# Mutating a minibinder against a nuclear transport factor 2 family protein

The target was a nuclear transport factor 2 family protein from a Gammaproteobacteria bacterium.

Target sequence: MSRTSDIAEVRSIIEKYIQGSGTGDAELLRSIFHKDAVMMGAMGDDSMEGTPEPFFKMVDDAPPLLDSGADYLAEIVDIQVFGKAAIATLSEEGFFGMGFVDSFHLLNTDGEWKITSKVFNRD

Starting binder sequence: KRLDNGILVFPNILPDGRVFIFVMDKDGEADVVILPKKEELDFEKEKKEFSKKVPKYSEEDIEKIFEAVREVLQ

Here is the predicted structure of the unmutated complex.
Amino acid sequence: MSRTSDIAEVRSIIEKYIQGSGTGDAELLRSIFHKDAVMMGAMGDDSMEGTPEPFFKMVDDAPPLLDSGADYLAEIVDIQVFGKAAIATLSEEGFFGMGFVDSFHLLNTDGEWKITSKVFNRD
Amino acid sequence: KRLDNGILVFPNILPDGRVFIFVMDKDGEADVVILPKKEELDFEKEKKEFSKKVPKYSEEDIEKIFEAVREVLQ
């Protein structure tokens, strides 16, 4: 499998992350995260540790970045593929009034790419 | 903000001026509450509404949560 094809597949996963976040589609988000995924990050002087479940609940319970979907902007900064493993970096603005830089690790299991971790920092 | 009782509270102001509150208990269970714009807030009313929406939090916990909200609005 070519590196270019793998990069396109990983990009597609991150694009689904952006779509799920922007439209409030928690089911789409669940579909792209590995069942054992972790999510950690910094919110100023505080940190969050654990699984993606609080993130899925936030997306499910909050209005879908409502009344201003145009305010949510995201850019894929980098994608690197290392065989069946990958990393990606995303810059987000307008996520419930916050900005983030997200670092993802992904794993390909049986031909399917899933996010295994997200580590984020609030701008 | 991490409170002394283990609750995490992240209040923020949305682009339209409404107040967004993400709160997570010590067991990792999260909730989201949206409040009116700062100019329209009645804190006593909003605490009462918060208590109805998220009944697992005690009145004491809600007071601490709203102290964090008040700090963001200053």
């Amino acid at each position: 499998m070519s590196r270019t094809s793998d990069i396109a597949e990983v990009r597609s996963i991150i694009e689904k992350y952006i779509q799920g976040s922007g439209t409030g589609d928690a089911e789409l988000l669940r579909s792209i995260f590995h069942k054992d995924a972790v999510m950690m990050g910094a919110m100023g002087d505080d940190s969050m540790e654990g699984t993606p479940e609080p993130f899925f609940k936030m997306v499910d319970d909050a209005p879908p970045l409502l009344d201003s979907g145009a305010d949510y902007l995201a850019e894929i900064v980098d994608i690197q593929v290392f065989g069946k493993a990958a990393i990606a970096t995303l810059s987000e603005e307008g996520f419930f009034g916050m900005g983030f830089v997200d670092s993802f690790h992904l794993l390909n299991t049986d031909g399917e790419w899933k996010i295994t971790s997200k580590v984020f920092n609030r701008d | 903000k991490r409170l002394d009782n283990g609750i995490l509270v992240f209040p923020n102001i949305l682009p339209d001026g409404r107040v967004f509150i993400f709160v997570m208990d010590k067991d990792g269970e999260a909730d989201v509450v949206i409040l009116p714009k700062k100019e329209e807030l009645d804190f006593e009313k909003e605490k009462k509404e918060f208590s109805k929406k998220v009944p697992k939090y005690s009145e004491e916990d809600i007071e601490k949560i709203f102290e964090a909200v008040r700090e963001v609005l200053q």

All structures and outcomes here are computed predictions of the interface and its quality, untested by experiment.

## The central strands of the binder's sheet

Round 1 made the binder mutations M24Q, E49K, R70E and Q74R, and scored below the starting design, which remained the baseline. Only position 24, on strand 3, was at the interface, where glutamine rested on target P54 just as methionine had. The other three added or reversed charges at sites with no stable target contact, so the contacts did not explain the drop.

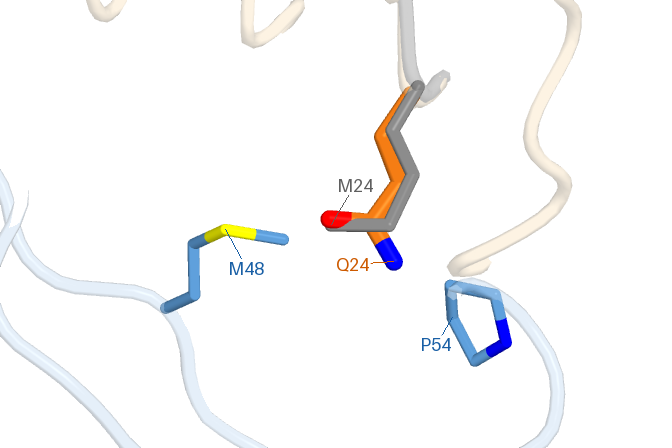
M24Q beside target M48 and P54, with the old side chain in gray, the new one in orange and target residues in blue. These views use one predicted model apiece and draw its polar contacts as dashes; some don't hold up in repeat predictions, and the text doesn't count them.

Round 2 paired F20Y with F22L and was predicted to be strongly deleterious. These strand 3 phenylalanines had covered a hydrophobic patch, F20 lying against target M58 and F96, and F22 against target M48 and M58. The variant could not be placed reliably on the target. Burying a hydroxyl at 20 or losing the ring at 22 could each have been responsible.

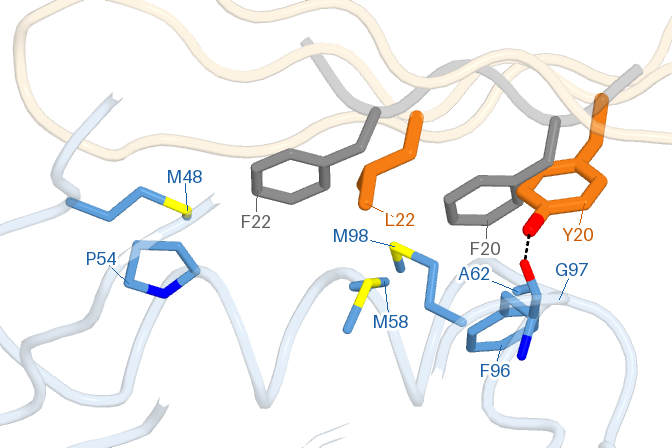
F20Y and F22L, with target residues including M48, M58 and F96.

In round 3, F10L, L14F, R18Q and F20Y together scored below the baseline. On strand 2, F10 had spanned target M43, D46 and M48, and L14 had met target F96, while R18 had no lasting partner. No dependable binding mode emerged. F20Y had now appeared in two losing variants, although never alone.

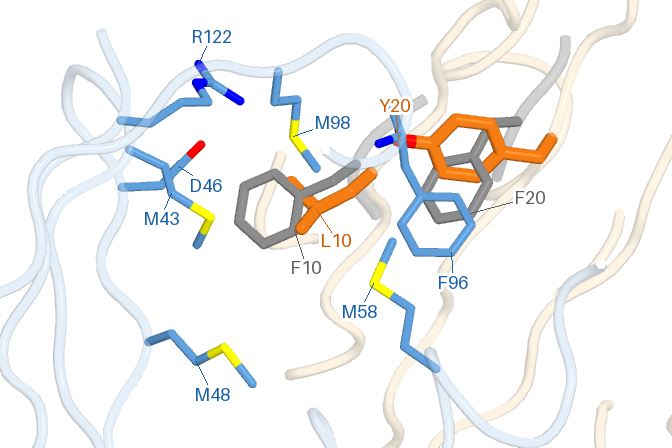
F20Y and F10L near target M43, D46, M48, M58 and F96.

## Strand 4 and the periphery

Round 4 combined G6N, A30G, V32P and P55S, and scored far below the baseline. A30 had sat on target P54 and V32 against target M58 and A62, holding strand 4 along a target helix. Proline removes a backbone NH and glycine adds flexibility, so a destabilized strand may be why the variant's placement became uncertain.

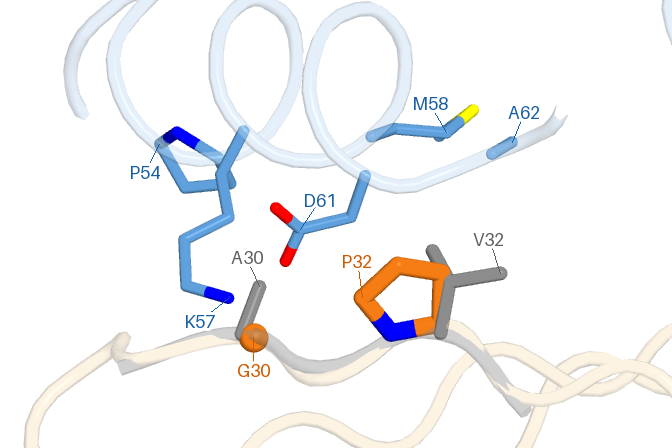
V32P and A30G, with the variant laid onto the earlier design's pose beside target P54, M58 and A62.

Round 5 made only G6N and P55S, and was predicted to be deleterious. Neither site had held a steady contact, yet the complex was again poorly defined, perhaps because the binder's fold relied on that glycine or proline. The loss was smaller than in round 4, suggesting that the strand 4 pair had done additional harm there.

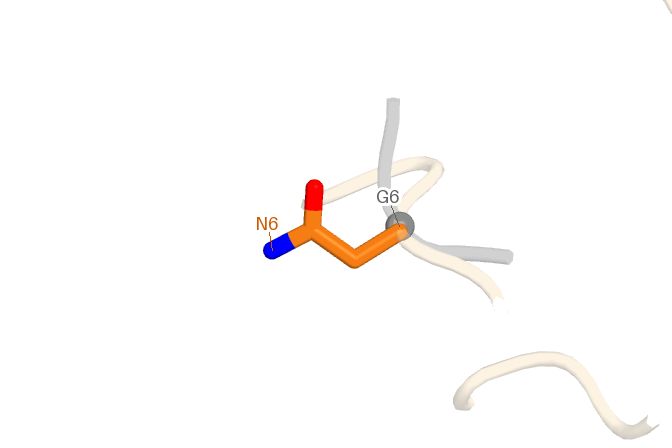
G6N, with no target residue near enough to be drawn.

With A30R and D31Y, round 6 scored far below the baseline. Arginine put a long, charged side chain where a methyl group had met target P54. Tyrosine removed the carboxylate that had formed a salt bridge with target K57, though it had also lain near the like charge of target D61. Crowding or the lost ion pair could explain the result, but there was no trustworthy pose to inspect.

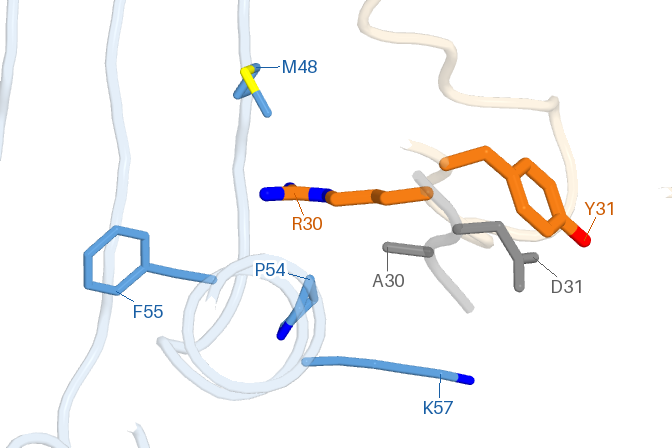
A30R and D31Y beside target M48, P54, F55 and K57.

## The face over the target's methionines

Round 7, F20V with F22W, was predicted to be highly deleterious. The two phenylalanines had shared target M58, and shrinking one while enlarging the other left no convincing complex. Both replacements were hydrophobic, so this patch probably required a particular shape as well as nonpolar character.

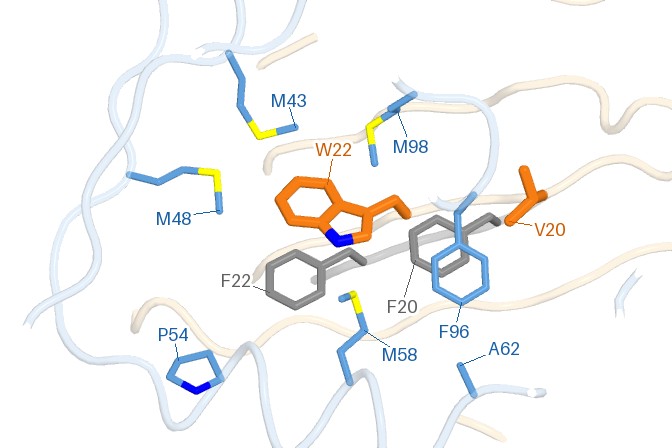
F22W and F20V, with target residues including M48, P54, M58 and F96.

Round 8 introduced D16N and F20D, and scored far below the baseline. Loop residue D16 had made no regular contact, whereas aspartate at 20 would have faced target M58 and F96. Stripping water from a carboxylate against such nonpolar side chains is costly, a likely reason that the binder found no clear position.

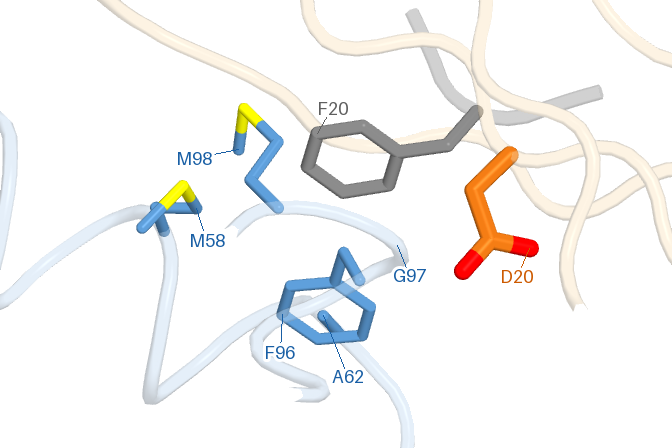
F20D among target M58, A62, F96, G97 and M98.

In round 9, F10L, L14A, F22I and G28S were predicted to be strongly deleterious. The first three trimmed side chains that had covered target M43, D46, M48, M58 and F96, while G28 had only grazed target P54. The binding mode became uncertain, plausibly because too much nonpolar surface was removed at once.

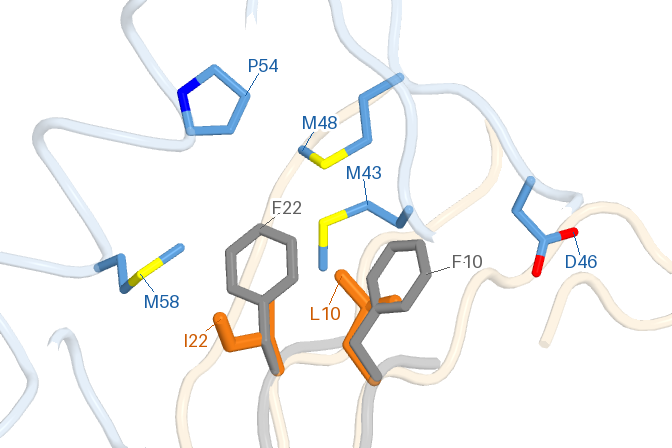
F10L and F22I, with the variant laid onto the earlier design's pose near target M43, M48 and M58.

Round 10 made F10I and P15A, and scored above the baseline. Isoleucine kept the contact with target M43, gave up target D46 and M48, and reached target M98. In the loop, P15 had brushed target D71 and G97, whereas alanine settled against target A70. Elsewhere, binder D31 lost both its salt bridge to target K57 and its unfavorable approach to target D61. A β-branched hydrophobic residue suits both a strand and methionine partners, but the gain could have come from either mutation. Both entered the baseline.

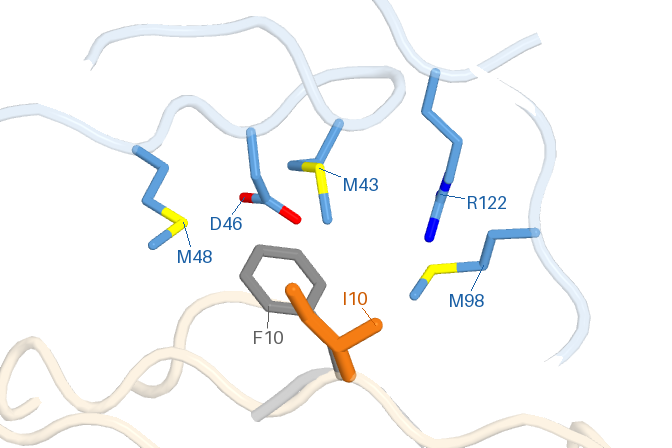
F10I near target M43, D46, M48 and M98.

## The end of strand 2 and its loop

Round 11 added K1R and A15K, and scored below the new baseline. Position 1 only skimmed target D46 with either side chain. Lysine at 15 exchanged target A70 for target G69 and D71. Binder A30 gained a backbone hydrogen bond to target K57, and binder D31 recovered both of its charged neighbors. These contacts offered no clear reason for the decline.

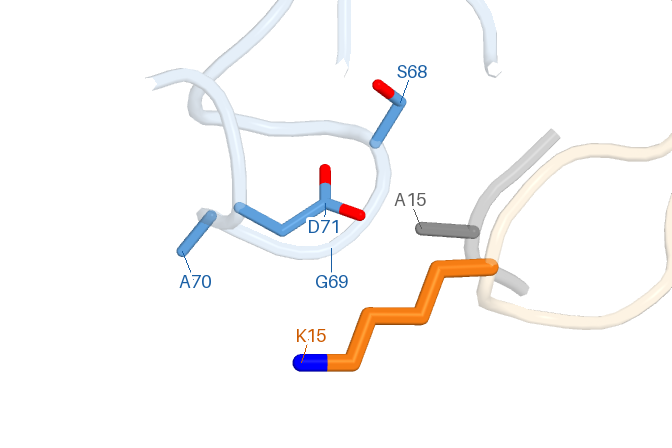
A15K beside target S68, G69, A70 and D71.

L14Y and D16T, in round 12, were predicted to be strongly deleterious. The binder adopted a different pose: position 14 moved from target F96 to target M48 and P54, and position 16 from a glancing contact with target S68 to one with target E49. Tyrosine may have fitted poorly beside target F96, or threonine may have altered the loop.

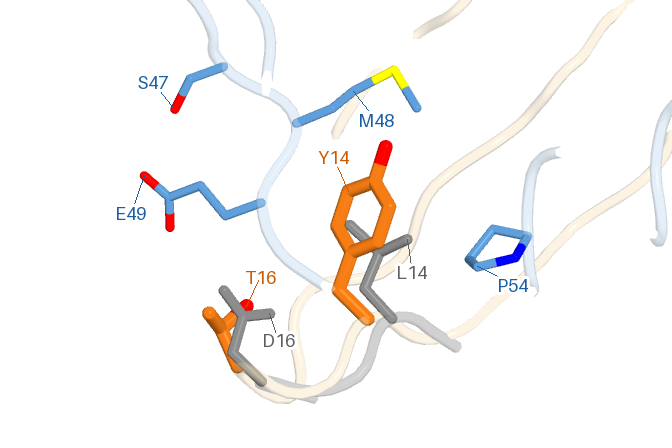
L14Y and D16T, with the old binder laid onto the new pose near target M48, E49 and P54.

Round 13 brought in L14M and D61T, which scored above the baseline. Methionine stayed on target F96 and also reached target S68, while binder position 61, in helix 2, had no stable contact before or after. Binder N12 regained a hydrogen bond to the backbone of target F96, and both N12 and F20 came against target M98. Binder A15 let go of target A70, and F22 of target P54. A flexible, unbranched side chain at 14 may have let the sheet seat more closely, although D61T was never separated from it. Both were carried forward.

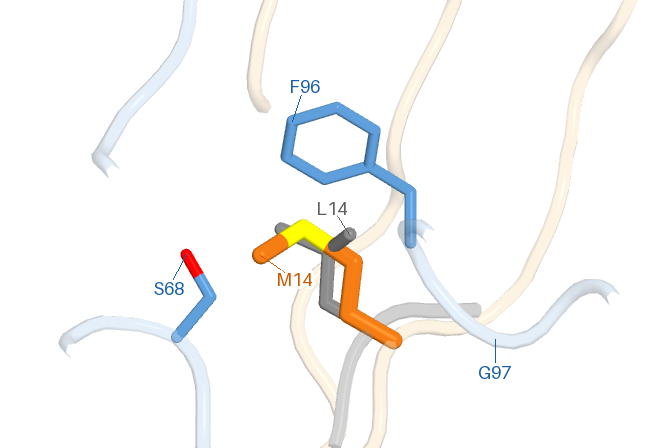
L14M beside target S68, F96 and G97.

Round 14, M14F with I34S, scored far below that baseline. A rigid ring replaced the methionine lying against target S68 and F96, and a small polar residue replaced the strand 4 isoleucine on target P63. No reliable complex was predicted. Every variant with an aromatic residue at 14 had lost ground, though each carried other mutations.

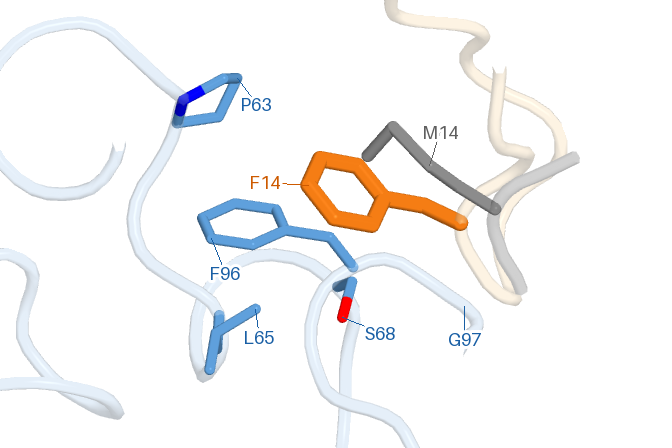
M14F, with target residues including P63, S68 and F96.

## Across the sheet, from strand 1 to strand 4

Round 15 combined R2Y, A15M, R18K and V32T, and was predicted to be beneficial. Tyrosine at 2 kept the hydrogen bond to the backbone of target S47 and added packing against target D46. Threonine at 32 stayed against target M58 and D61, lost target A62, and gained a backbone hydrogen bond to target D61. Being shaped like valine but more polar, it may have suited this border between nonpolar and charged surface.

M15 touched target D71 more lightly than A15 had in the baseline, and K18 lost the arginine's faint contacts with target P63, D67 and S68. Binder L8 picked up target M43 and F22 recovered target P54, while K1 lost its backbone hydrogen bond to target D46. No single mutation could be credited, and all four were kept.

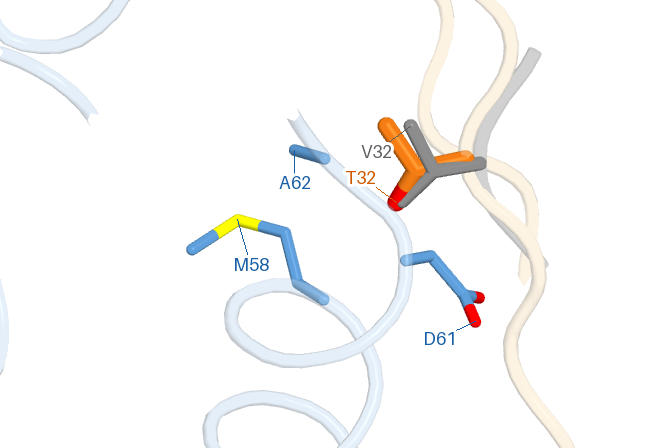
V32T against target M58, D61 and A62.

In round 16, F22D and A30W scored far below the updated baseline. F22 had lain across target M48, P54 and M58, and A30 had rested on target P54 while making a backbone hydrogen bond to target K57. A charge in the hydrophobic center or a bulky indole at such close quarters could each explain why no well-defined pose remained.

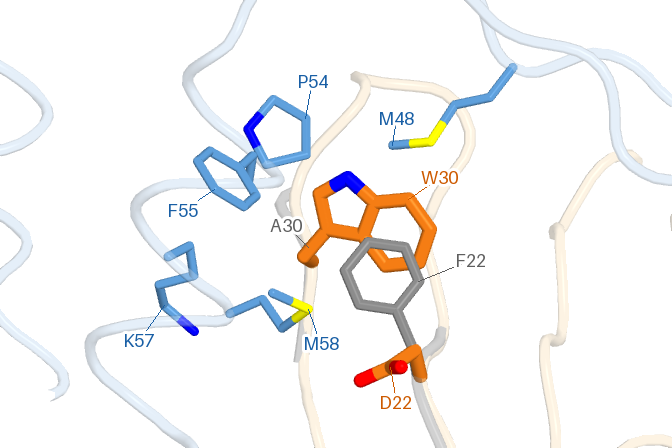
A30W and F22D, with the variant laid onto the earlier design's pose near target M48, P54, K57 and M58.

Round 17 made L8F and I13Y, and was predicted to be highly deleterious. On strand 2, L8 had fitted against target M43 and M48, while I13 had only a marginal contact with target F96 and G97. The larger rings may have disturbed the interface or the binder's own packing, but the predicted complex was too uncertain to tell.

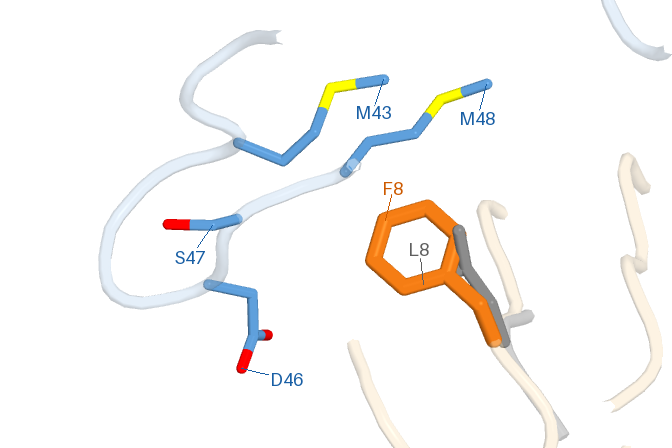
L8F beside target M43, D46, S47 and M48.

## The whole interface

The best design came from round 15 and carried R2Y, F10I, L14M, P15M, R18K, V32T and D61T relative to the start. It scored far above the starting design, and its interface was predicted with confidence.

Final binder sequence: KYLDNGILVIPNIMMDGKVFIFVMDKDGEADTVILPKKEELDFEKEKKEFSKKVPKYSEETIEKIFEAVREVLQ

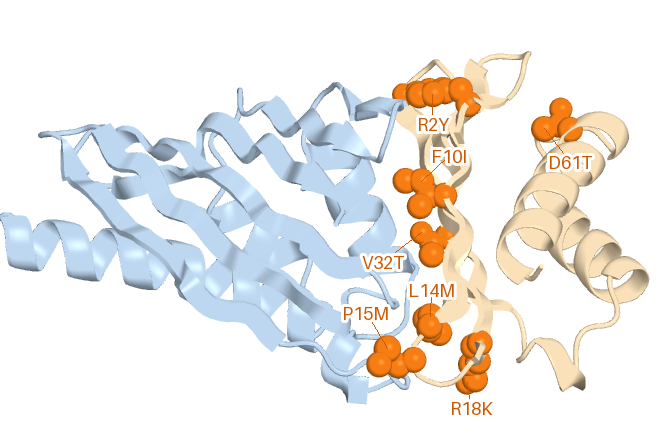
The final complex, with the target in pale blue, the binder in pale orange and side chains that differ from the start as orange spheres.

The predictions favored a binder sheet with a closely fitted hydrophobic face. Phenylalanines at 20 and 22 formed its center, together covering target M48, P54, M58, F96 and M98. Around them lay nonaromatic hydrophobic residues: L8 and I10 on target M43, a flexible M14 on target F96, M24 and a small A30 on target P54, and I34 on target P63.

At the rim, the favored design relied largely on hydrogen bonds involving backbone. Binder Y2 bonded to target S47, A30 to target K57, T32 to target D61, and N12 to target F96, G97 and R122. Binder D31 added a salt bridge to target K57, although round 10 had improved while losing it.

Because mutations always came in groups, the cautions are inferences. The predictions argued against charge or altered shape at binder positions 20 and 22, aromatic rings at 8 and 14, bulky residues at 30, a small polar residue at 34, and glycine or proline at the strand 4 contacts. They favored keeping the two central phenylalanines and refining the fit around them.